# Nanobody variants against ribose 5-phosphate isomerase B

The surface of ribose 5-phosphate isomerase B covered by the starting nanobody is a patchwork of loops, helices and strands, mixing charged side chains, exposed backbone and nonpolar patches. All structures and outcomes described here are computed, and none has been confirmed by experiment.

Target sequence: MYKIEVDKPIFYLCELLKPHIMKISIGNDHAGTDYKFAVSEYLKSKNIEVINHGTDSEDSVDYPDFVHPVARDVENGEVDLGIIICGSGNGASMTANKHQGIRCALCWTKEIAELAREHNNANILSIPARYTSKAQALEMVKVFLETEFAGGRHATRVGKIACN

Starting nanobody: EVQLVESGGGLVQPGGSLTLSCAASGFIVSTNRMAWYRQAPGKKRELVAYIIRRDSIGFMDSVKGRFTISRDNAKNSVYLQMNSLRAEDTAVYYCAKLRQLSLMSGVLEVEYWGQGTLVTVSS

The two are predicted to dock like this:
């Protein structure tokens, strides 16, 4: 294996293919339903396709039933990123992180969400609906989408996260 | 440690087919952007095909309709199926892991290269 950057070939997707539309899978338990709709509206306003796994009501549900489909979509390369929204976010985050290809970050400030992308290459954002405002959730989503993974030493560390 | 190991290269007649494989370790293929590049003697290394998502795939014009790219999540591998091969397809083929740039960006940048596998199309 060679880590050689001979001629960093950079190609814009629009020059090689038809316009690229981002896809994001989103899932929530009953505590996150209202937040999920707000986040979905924001994503659609950015021309991002949303795959909604529910739940869509406030009836009590078991969060793993709605987190696993999001994690599978991300892990299998069906979508670009995932967003999961539950009360505290802890159980949802634990559930998502049982998937070998997932790096789910539980975030409650925009700075943590930014670092989750920049340093940890997170591919699922977990939002604790009962501990953040909708405005905070939207700001976290915004920075999660806009922040590039830094690579370098962070790539080495991220490569050690998954169990072998 | 990230490793990319290409295999499946060899000598083939014009019109023939080959399947190239790239076995990855140190990261999960299905959650990363992957590509195949090639370098013919005396030429610059060029992009052949890339895969961002299962439904976000691209090819250089000269191989469209002849080559396909896919991933096998269970084997953590990327494949390049090459059909209707021509003499001009002769090159060393490289698997590449692309840098995870902003998802709003259309930029493809190589982070890691494999060692390459030689494909010779001889007439």
């Amino acid at each position: 294996m060679y880590k050689i950057e001979v001629d960093k070939p950079i190609f814009y997707l629009c020059e090689l293919l038809k316009p690229h539309i981002m896809k994001i899978s989103i899932g929530n338990d009953h505590a996150g339903t209202d937040y999920k709709f707000a986040v979905s509206e924001y994503l659609k306003s950015k021309n991002i396709e949303v795959i909604n796994h529910g739940t869509d009501s406030e009836d009590s549900v078991d969060y793993p039933d709605f987190v696993h489909p999001v994690a599978r979509d991300v892990e299998n390369g069906e979508v670009d990123l995932g967003i999961i929204i539950c009360g505290s976010g802890n159980g949802a985050s634990m559930t998502a992180n049982k998937h070998q290809g997932i790096r789910c970050a539980l975030c409650w400030t925009k700075e943590i969400a930014e670092l989750a992308r920049e340093h940890n290459n997170a591919n699922i954002l977990s939002i604790p609906a009962r501990y953040t405002s909708k405005a905070q959730a939207l700001e976290m989503v915004k920075v999660f989408l806009e922040t590039e993974f830094a690579g370098g030493r962070h790539a080495t560390r991220v490569g050690k996260i998954a169990c072998n | 440690e990230v490793q990319l190991v290409e295999s499946g290269g060899g000598l083939v007649q014009p019109g023939g087919s080959l399947t190239l494989s790239c076995a990855a370790s140190g990261f999960i293929v299905s959650t990363n952007r992957m590509a195949w590049y090639r370098q013919a003697p005396g030429k610059k290394r060029e992009l052949v095909a890339y895969i961002i998502r299962r439904d976000s795939i691209g090819f250089m014009d000269s191989v469209k309709g002849r080559f396909t790219i896919s991933r096998d999540n269970a084997k953590n591998s990327v494949y390049l199926q090459m059909n209707s091969l021509r003499a001009e397809d002769t090159a060393v083929y490289y698997c590449a892991k692309l840098r995870q740039l902003s998802l709003m960006s259309g930029v493809l940048e190589v982070e890691y290269w494999g060692q390459g596998t030689l494909v010779t199309v001889s007439s």

Numbering is sequential along each chain, without an antibody scheme. Of the binder's three recognition loops, CDR1 initially lies against target Glu75 and Gly101, CDR2 meets His20, Lys23, Glu78 and Asp80, and CDR3 reaches Met22, Leu81 and Glu148. Each trial makes one mutation in the parent, the best binder design so far.

## 1. Ser56 to Phe

For Ser56 to Phe in CDR2, the predicted result is a gain in binding over the parent. Serine hydrogen-bonds to target His20, whereas phenylalanine rests against Leu17, Lys18 and His20, suggesting that nonpolar contact serves this spot better. The mutation is carried forward.

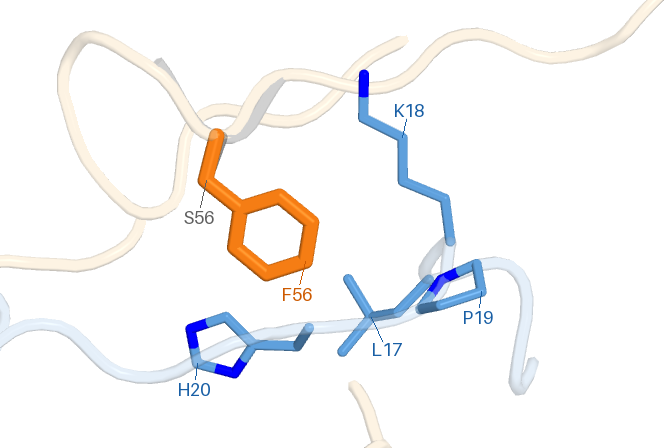
Ser56 to Phe near target Leu17, Lys18, Pro19 and His20, with the old side chain gray, the new one orange and target residues blue. These views use one predicted model apiece and draw its polar contacts as dashes; only those that persist from model to model count as bonds in the text.

## 2. Ser30 to Gly

The Ser30 to Gly variant is expected to bind less avidly than the parent. This CDR1 serine hydrogen-bonds to the backbone of target Glu75 and touches Asn76, while glycine only skims that stretch. The missing hydrogen bond may explain the loss, although binder Phe56 also leaves target Leu17.

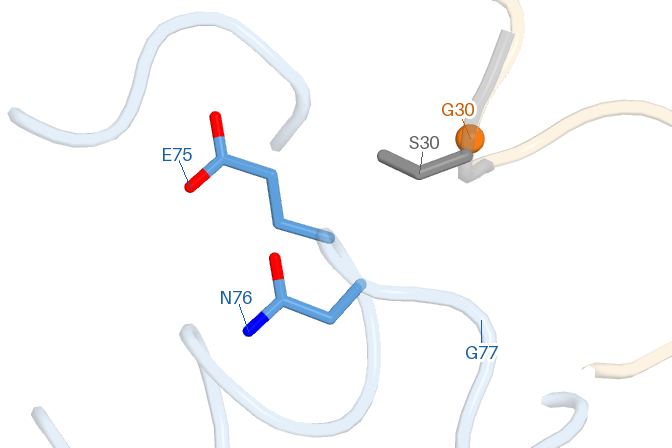
Ser30 to Gly beside target Glu75, Asn76 and Gly77.

## 3. Ile28 to Arg

With Ile28 to Arg in CDR1, modelled binding is about the same. Isoleucine grazes target Gln100 and Gly101; arginine lies against both and adds a salt bridge to Glu75. The cost of ordering and desolvating a flexible, charged side chain may cancel the benefit. The parent is retained.

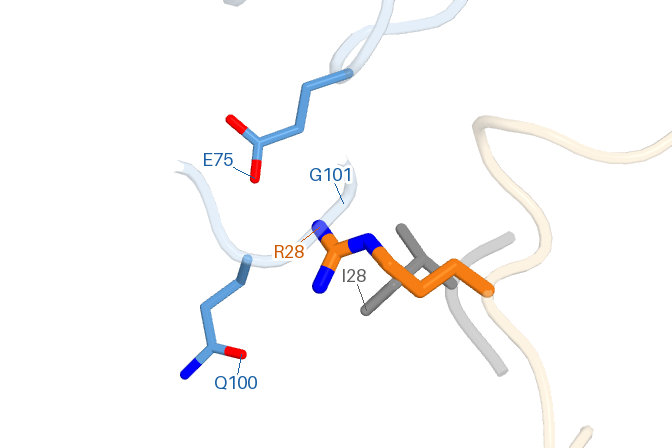
Ile28 to Arg with target Glu75, Gln100 and Gly101.

## 4. Glu111 to Arg

For Glu111 to Arg in CDR3, the result is a large loss in predicted binding. Glutamate only brushes target Ala155, yet the variant cannot be placed reliably on the target. Charge reversal may disturb the loop, but the contacts do not explain the effect.

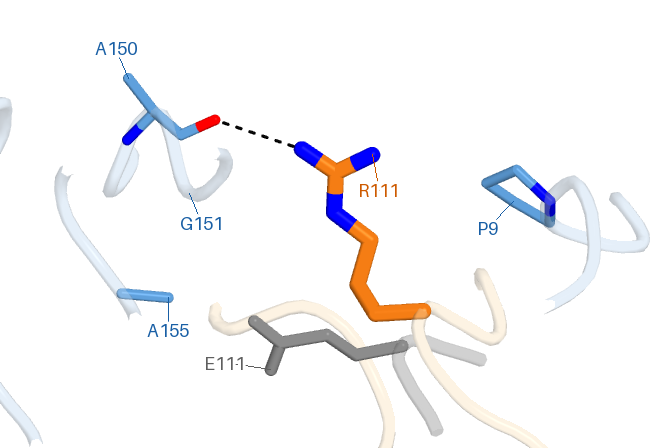
Glu111 to Arg near target Pro9, Ala150, Gly151 and Ala155.

## 5. Ser102 to Pro

The Ser102 to Pro variant is predicted to bind less tightly than the parent. Both residues touch target Glu148, but elsewhere in CDR3, Arg99 loses its hydrogen bond to the target Ala150 backbone and Leu103 leaves target Met22. Proline plausibly constrains the loop, outweighing a new hydrogen bond from binder Asn73 to target Asn76.

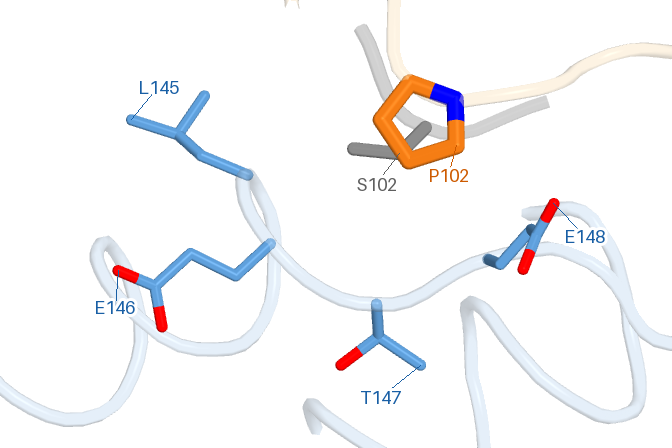
Ser102 to Pro beside target Leu145 through Glu148.

## 6. Phe56 to Ala

With Phe56 to Ala, computed binding is essentially unchanged. Alanine keeps only the contact with target His20, which binder Tyr50 now touches and hydrogen-bonds, while binder Ser102 leaves target Glu148. The ring seems dispensable, perhaps because tyrosine compensates. Phe56 stays in the parent.

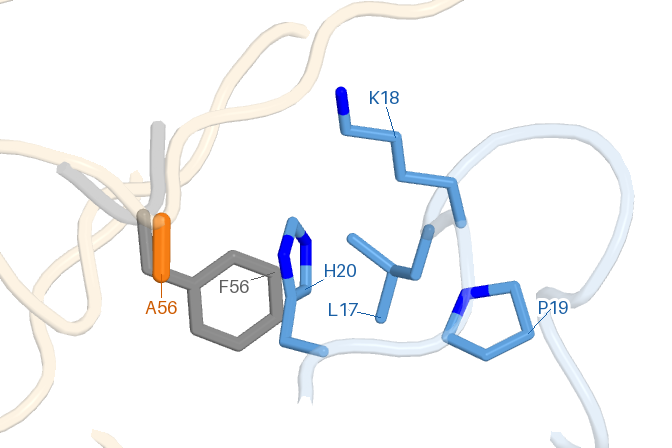
Phe56 to Ala beside target Leu17 through His20.

## 7. Ile28 to Ser

For Ile28 to Ser, the prediction is a loss of binding relative to the parent. The light contact with target Gln100 and Gly101 disappears, as does the bond from binder Arg99 to target Ala150. Since arginine is tolerated, this position may need a side chain with some reach.

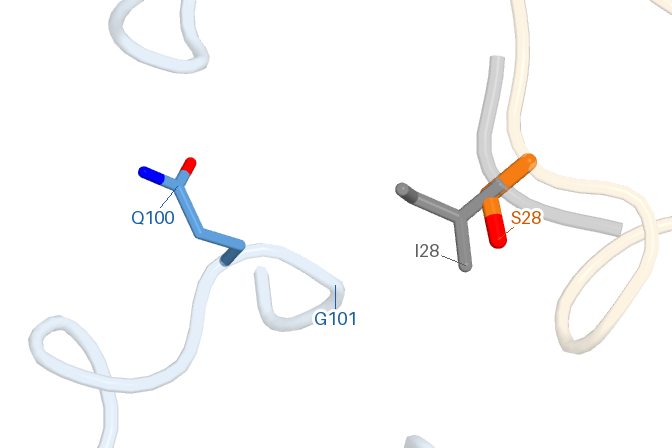
Ile28 to Ser near target Gln100 and Gly101.

## 8. Arg53 to Asn

The Arg53 to Asn variant is expected to bind far less avidly than the parent. This CDR2 arginine forms a salt bridge with target Asp80, hydrogen-bonds to the Ile21 backbone and lies along Val79 and Lys23, despite the latter's like charge. Asparagine is probably too short, as well as uncharged, and no dependable binding arrangement emerges.

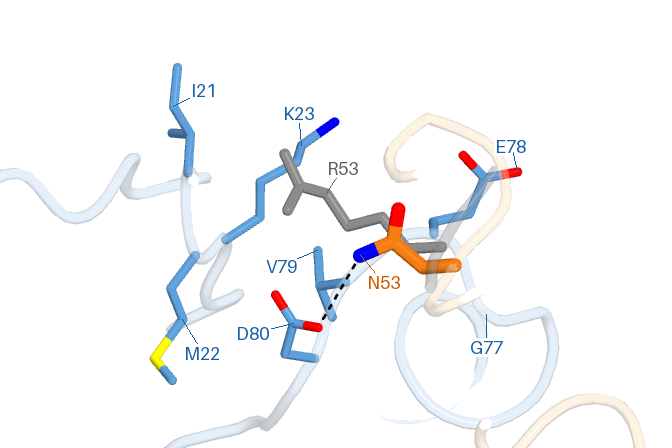
Arg53 to Asn among target Ile21, Lys23, Val79 and Asp80.

## 9. Thr31 to Tyr

With Thr31 to Tyr in CDR1, predicted binding is much worse. Threonine fits against target Glu75 and Gly101, whereas the tyrosine variant has no well-defined position on the target. The site may lack room for an aromatic ring.

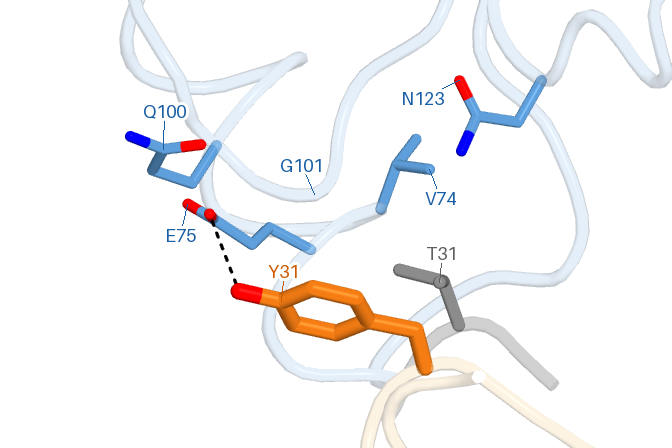
Thr31 to Tyr near target Val74, Glu75, Gly101 and Asn123.

## 10. Asp55 to Lys

For Asp55 to Lys in CDR2, the computed result is a steep loss of binding. Aspartate forms a salt bridge with target Lys23. Lysine would turn that attraction into repulsion, a likely reason why the variant's placement becomes uncertain.

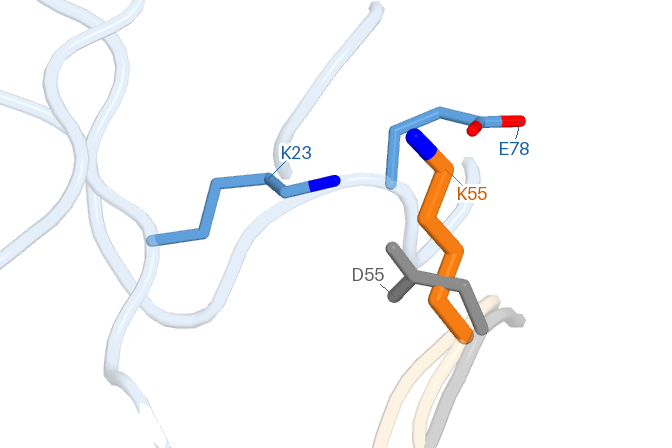
Asp55 to Lys, overlaid on the parent's pose, with target Lys23 and Glu78.

## 11. Arg53 to Tyr

The Arg53 to Tyr variant is predicted to bind far more weakly than the parent. Tyrosine offers bulk but no charge to pair with target Asp80, and no reliable complex results. Together with the asparagine variant, this suggests that neither size nor polarity alone replaces arginine.

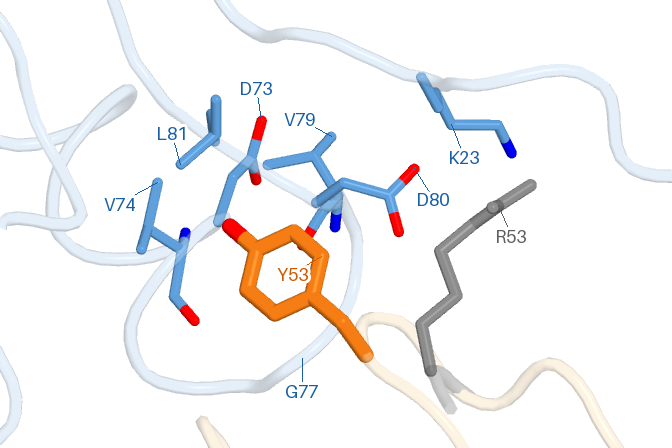
Arg53 to Tyr, overlaid on the parent's pose, near target Lys23, Val79 and Asp80.

## 12. Gly106 to Ile

With Gly106 to Ile in CDR3, modelled binding improves. Glycine scarcely reaches target Leu17, whereas isoleucine settles against His20, and the binder shifts. The backbone of binder Leu101 gains hydrogen bonds to target Arg117 and Phe149, and framework Asn73 gains one to target Asn76.

In exchange, binder Tyr50 and Phe56 leave target Leu17, and Arg99 releases target Ala150. The benefit may therefore come from the new seating as much as from the added side chain. This variant becomes the parent.

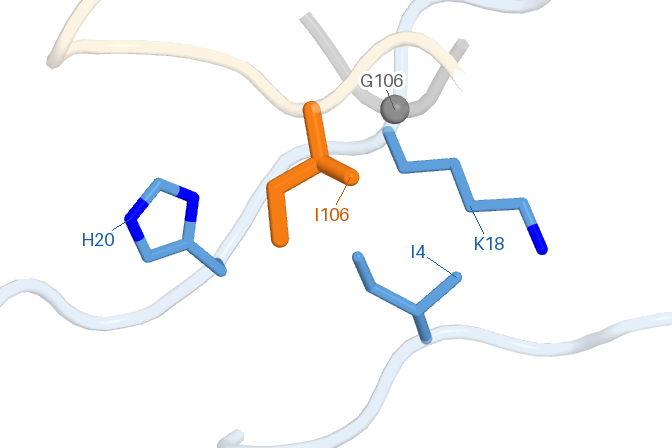
Gly106 to Ile, with the old binder overlaid on the new pose, near target Ile4, Lys18 and His20.

## 13. Tyr50 to Trp

For Tyr50 to Trp in CDR2, predicted binding is on a par with the parent. Tyrosine now has no consistent partner, while tryptophan reaches target Leu16. The binder shifts, bringing its Arg53, Phe56 and Leu103 against target Glu78, Lys18 and Met22, respectively, but taking Thr31 off target Gly101. The extra contacts bring no evident advantage, and Tyr50 stays.

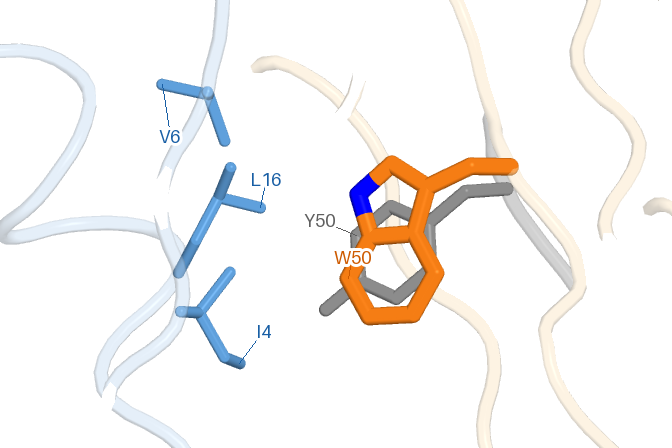
Tyr50 to Trp near target Ile4, Val6 and Leu16.

## 14. Thr31 to Tyr

The Thr31 to Tyr variant, now carrying Ile106, is expected to bind far less avidly than the parent. Threonine still rests on target Glu75 and Gly101, and tyrosine again leaves the complex ill-defined, consistent with a site that remains cramped.

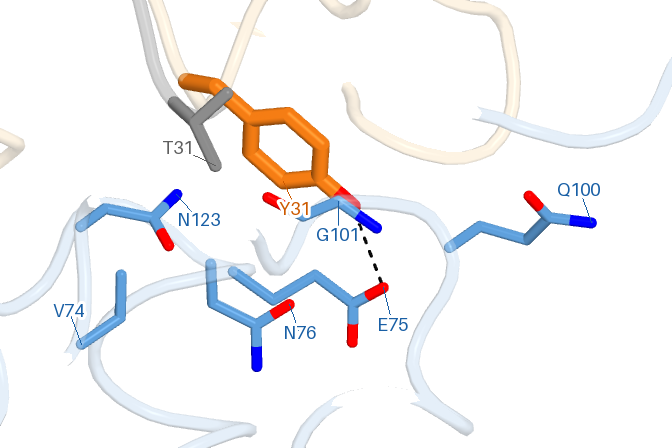
Thr31 to Tyr among target Glu75, Asn76, Gly101 and Asn123.

## 15. Ile52 to Asn

With Ile52 to Asn in CDR2, computed binding falls sharply. Isoleucine makes only glancing contact with target Asp80, too little to explain why the variant finds no convincing fit. It may instead support the loop that presents binder Arg53.

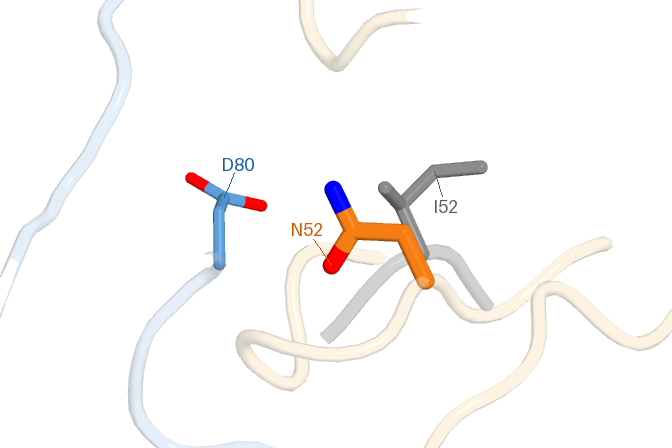
Ile52 to Asn, overlaid on the parent's pose, beside target Asp80.

## 16. Ser30 to Gly

For Ser30 to Gly in the Ile106 parent, the result is a gain in predicted binding. Serine's contacts with target Glu75 and Asn76 give way to a hydrogen bond between the glycine backbone and that of target Gly77. The binder shifts, and its Asn73 now bonds to the backbone of target Asn76.

The contrast with trial 2 suggests that glycine permits a close approach that pays off once Ile106 has reseated the binder. The mutation is carried forward.

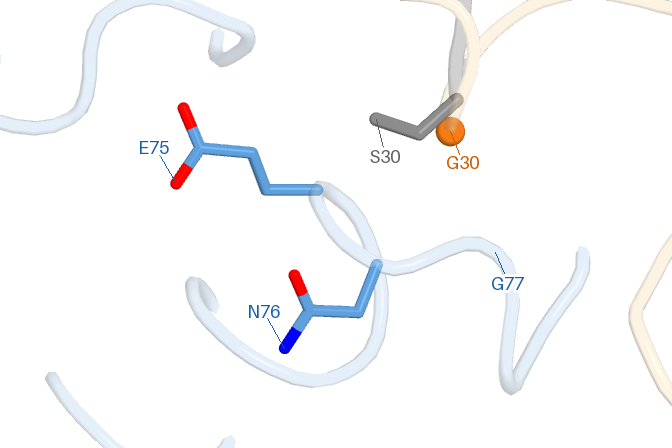
Ser30 to Gly with target Glu75, Asn76 and Gly77.

## 17. Leu101 to Ile

The Leu101 to Ile variant is predicted to bind less well than the parent. This CDR3 residue keeps its backbone bond to target Phe149, but loses the bond to Arg117 and leans on Glu148 instead of Phe149. Branching nearer the backbone probably fits this site less well.

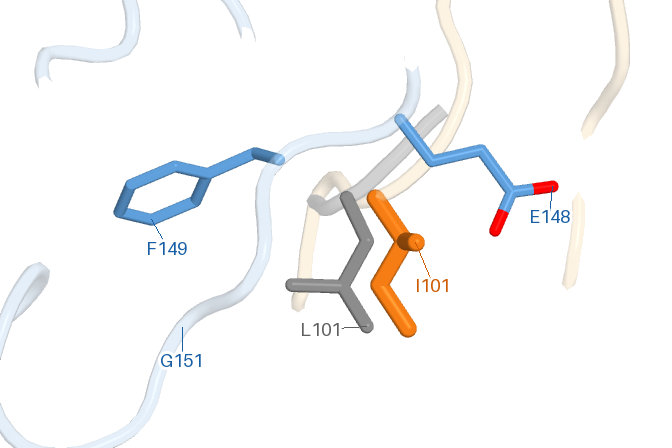
Leu101 to Ile beside target Glu148, Phe149 and Gly151.

## 18. Arg53 to Tyr

With Arg53 to Tyr in the parent carrying Gly30 and Ile106, modelled binding is again much worse. Arginine still links target Asp80 and the Ile21 backbone, and the tyrosine variant cannot be positioned with confidence. Gains elsewhere apparently do not replace this anchor.

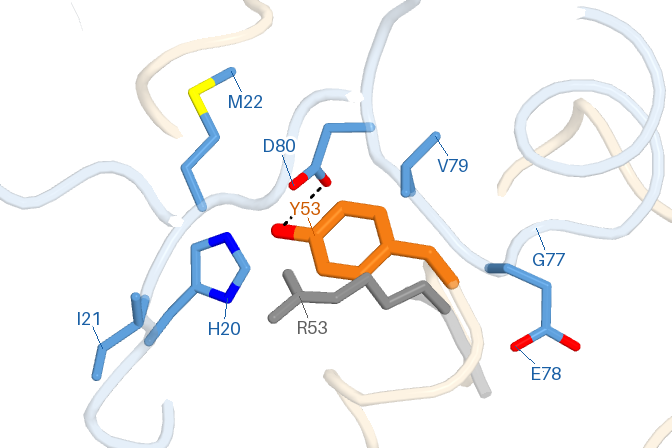
Arg53 to Tyr near target His20, Ile21, Val79 and Asp80.

## The final design and the target's preferences

The best design comes from trial 16 and combines Ser56 to Phe, Gly106 to Ile and Ser30 to Gly. It is predicted to bind far better than the start, with a confidently modelled interface.

Final sequence: EVQLVESGGGLVQPGGSLTLSCAASGFIVGTNRMAWYRQAPGKKRELVAYIIRRDFIGFMDSVKGRFTISRDNAKNSVYLQMNSLRAEDTAVYYCAKLRQLSLMSIVLEVEYWGQGTLVTVSS

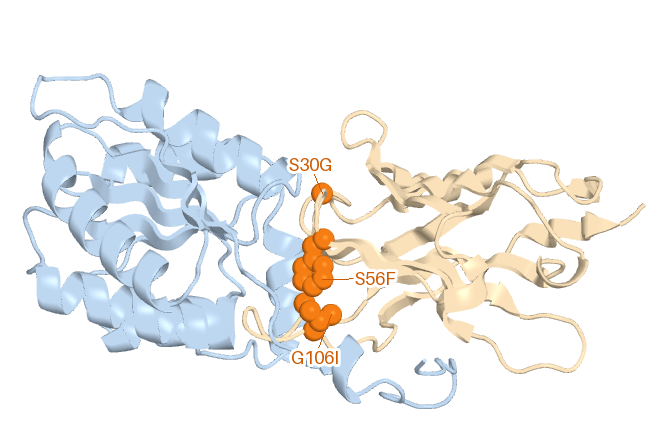
The final complex, with the target pale blue, the binder pale orange and side chains that differ from the start as orange spheres.

The predictions favor complementary charges in CDR2, with binder Arg53, Arg54 and Asp55 facing target Asp80, Glu78 and Lys23, respectively. Beside target His20, they accept either phenylalanine or alanine at binder position 56. In CDR1, they favor a sizeable residue at 28, compact threonine at 31 and, with Ile106 present, glycine at 30. In CDR3, they prefer isoleucine to glycine at 106 and leucine at 101 against target Phe149. Binder Leu103 and Met104, neither varied here, cover target Leu81, Met22 and Leu145.

The predictions argue most strongly against replacing binder Arg53, reversing the charge at 55 or 111, or placing tyrosine at 31 or asparagine at 52. Proline at 102 is also disfavored. Even residues with little target contact can matter, and a mutation's value can change once the binder has shifted.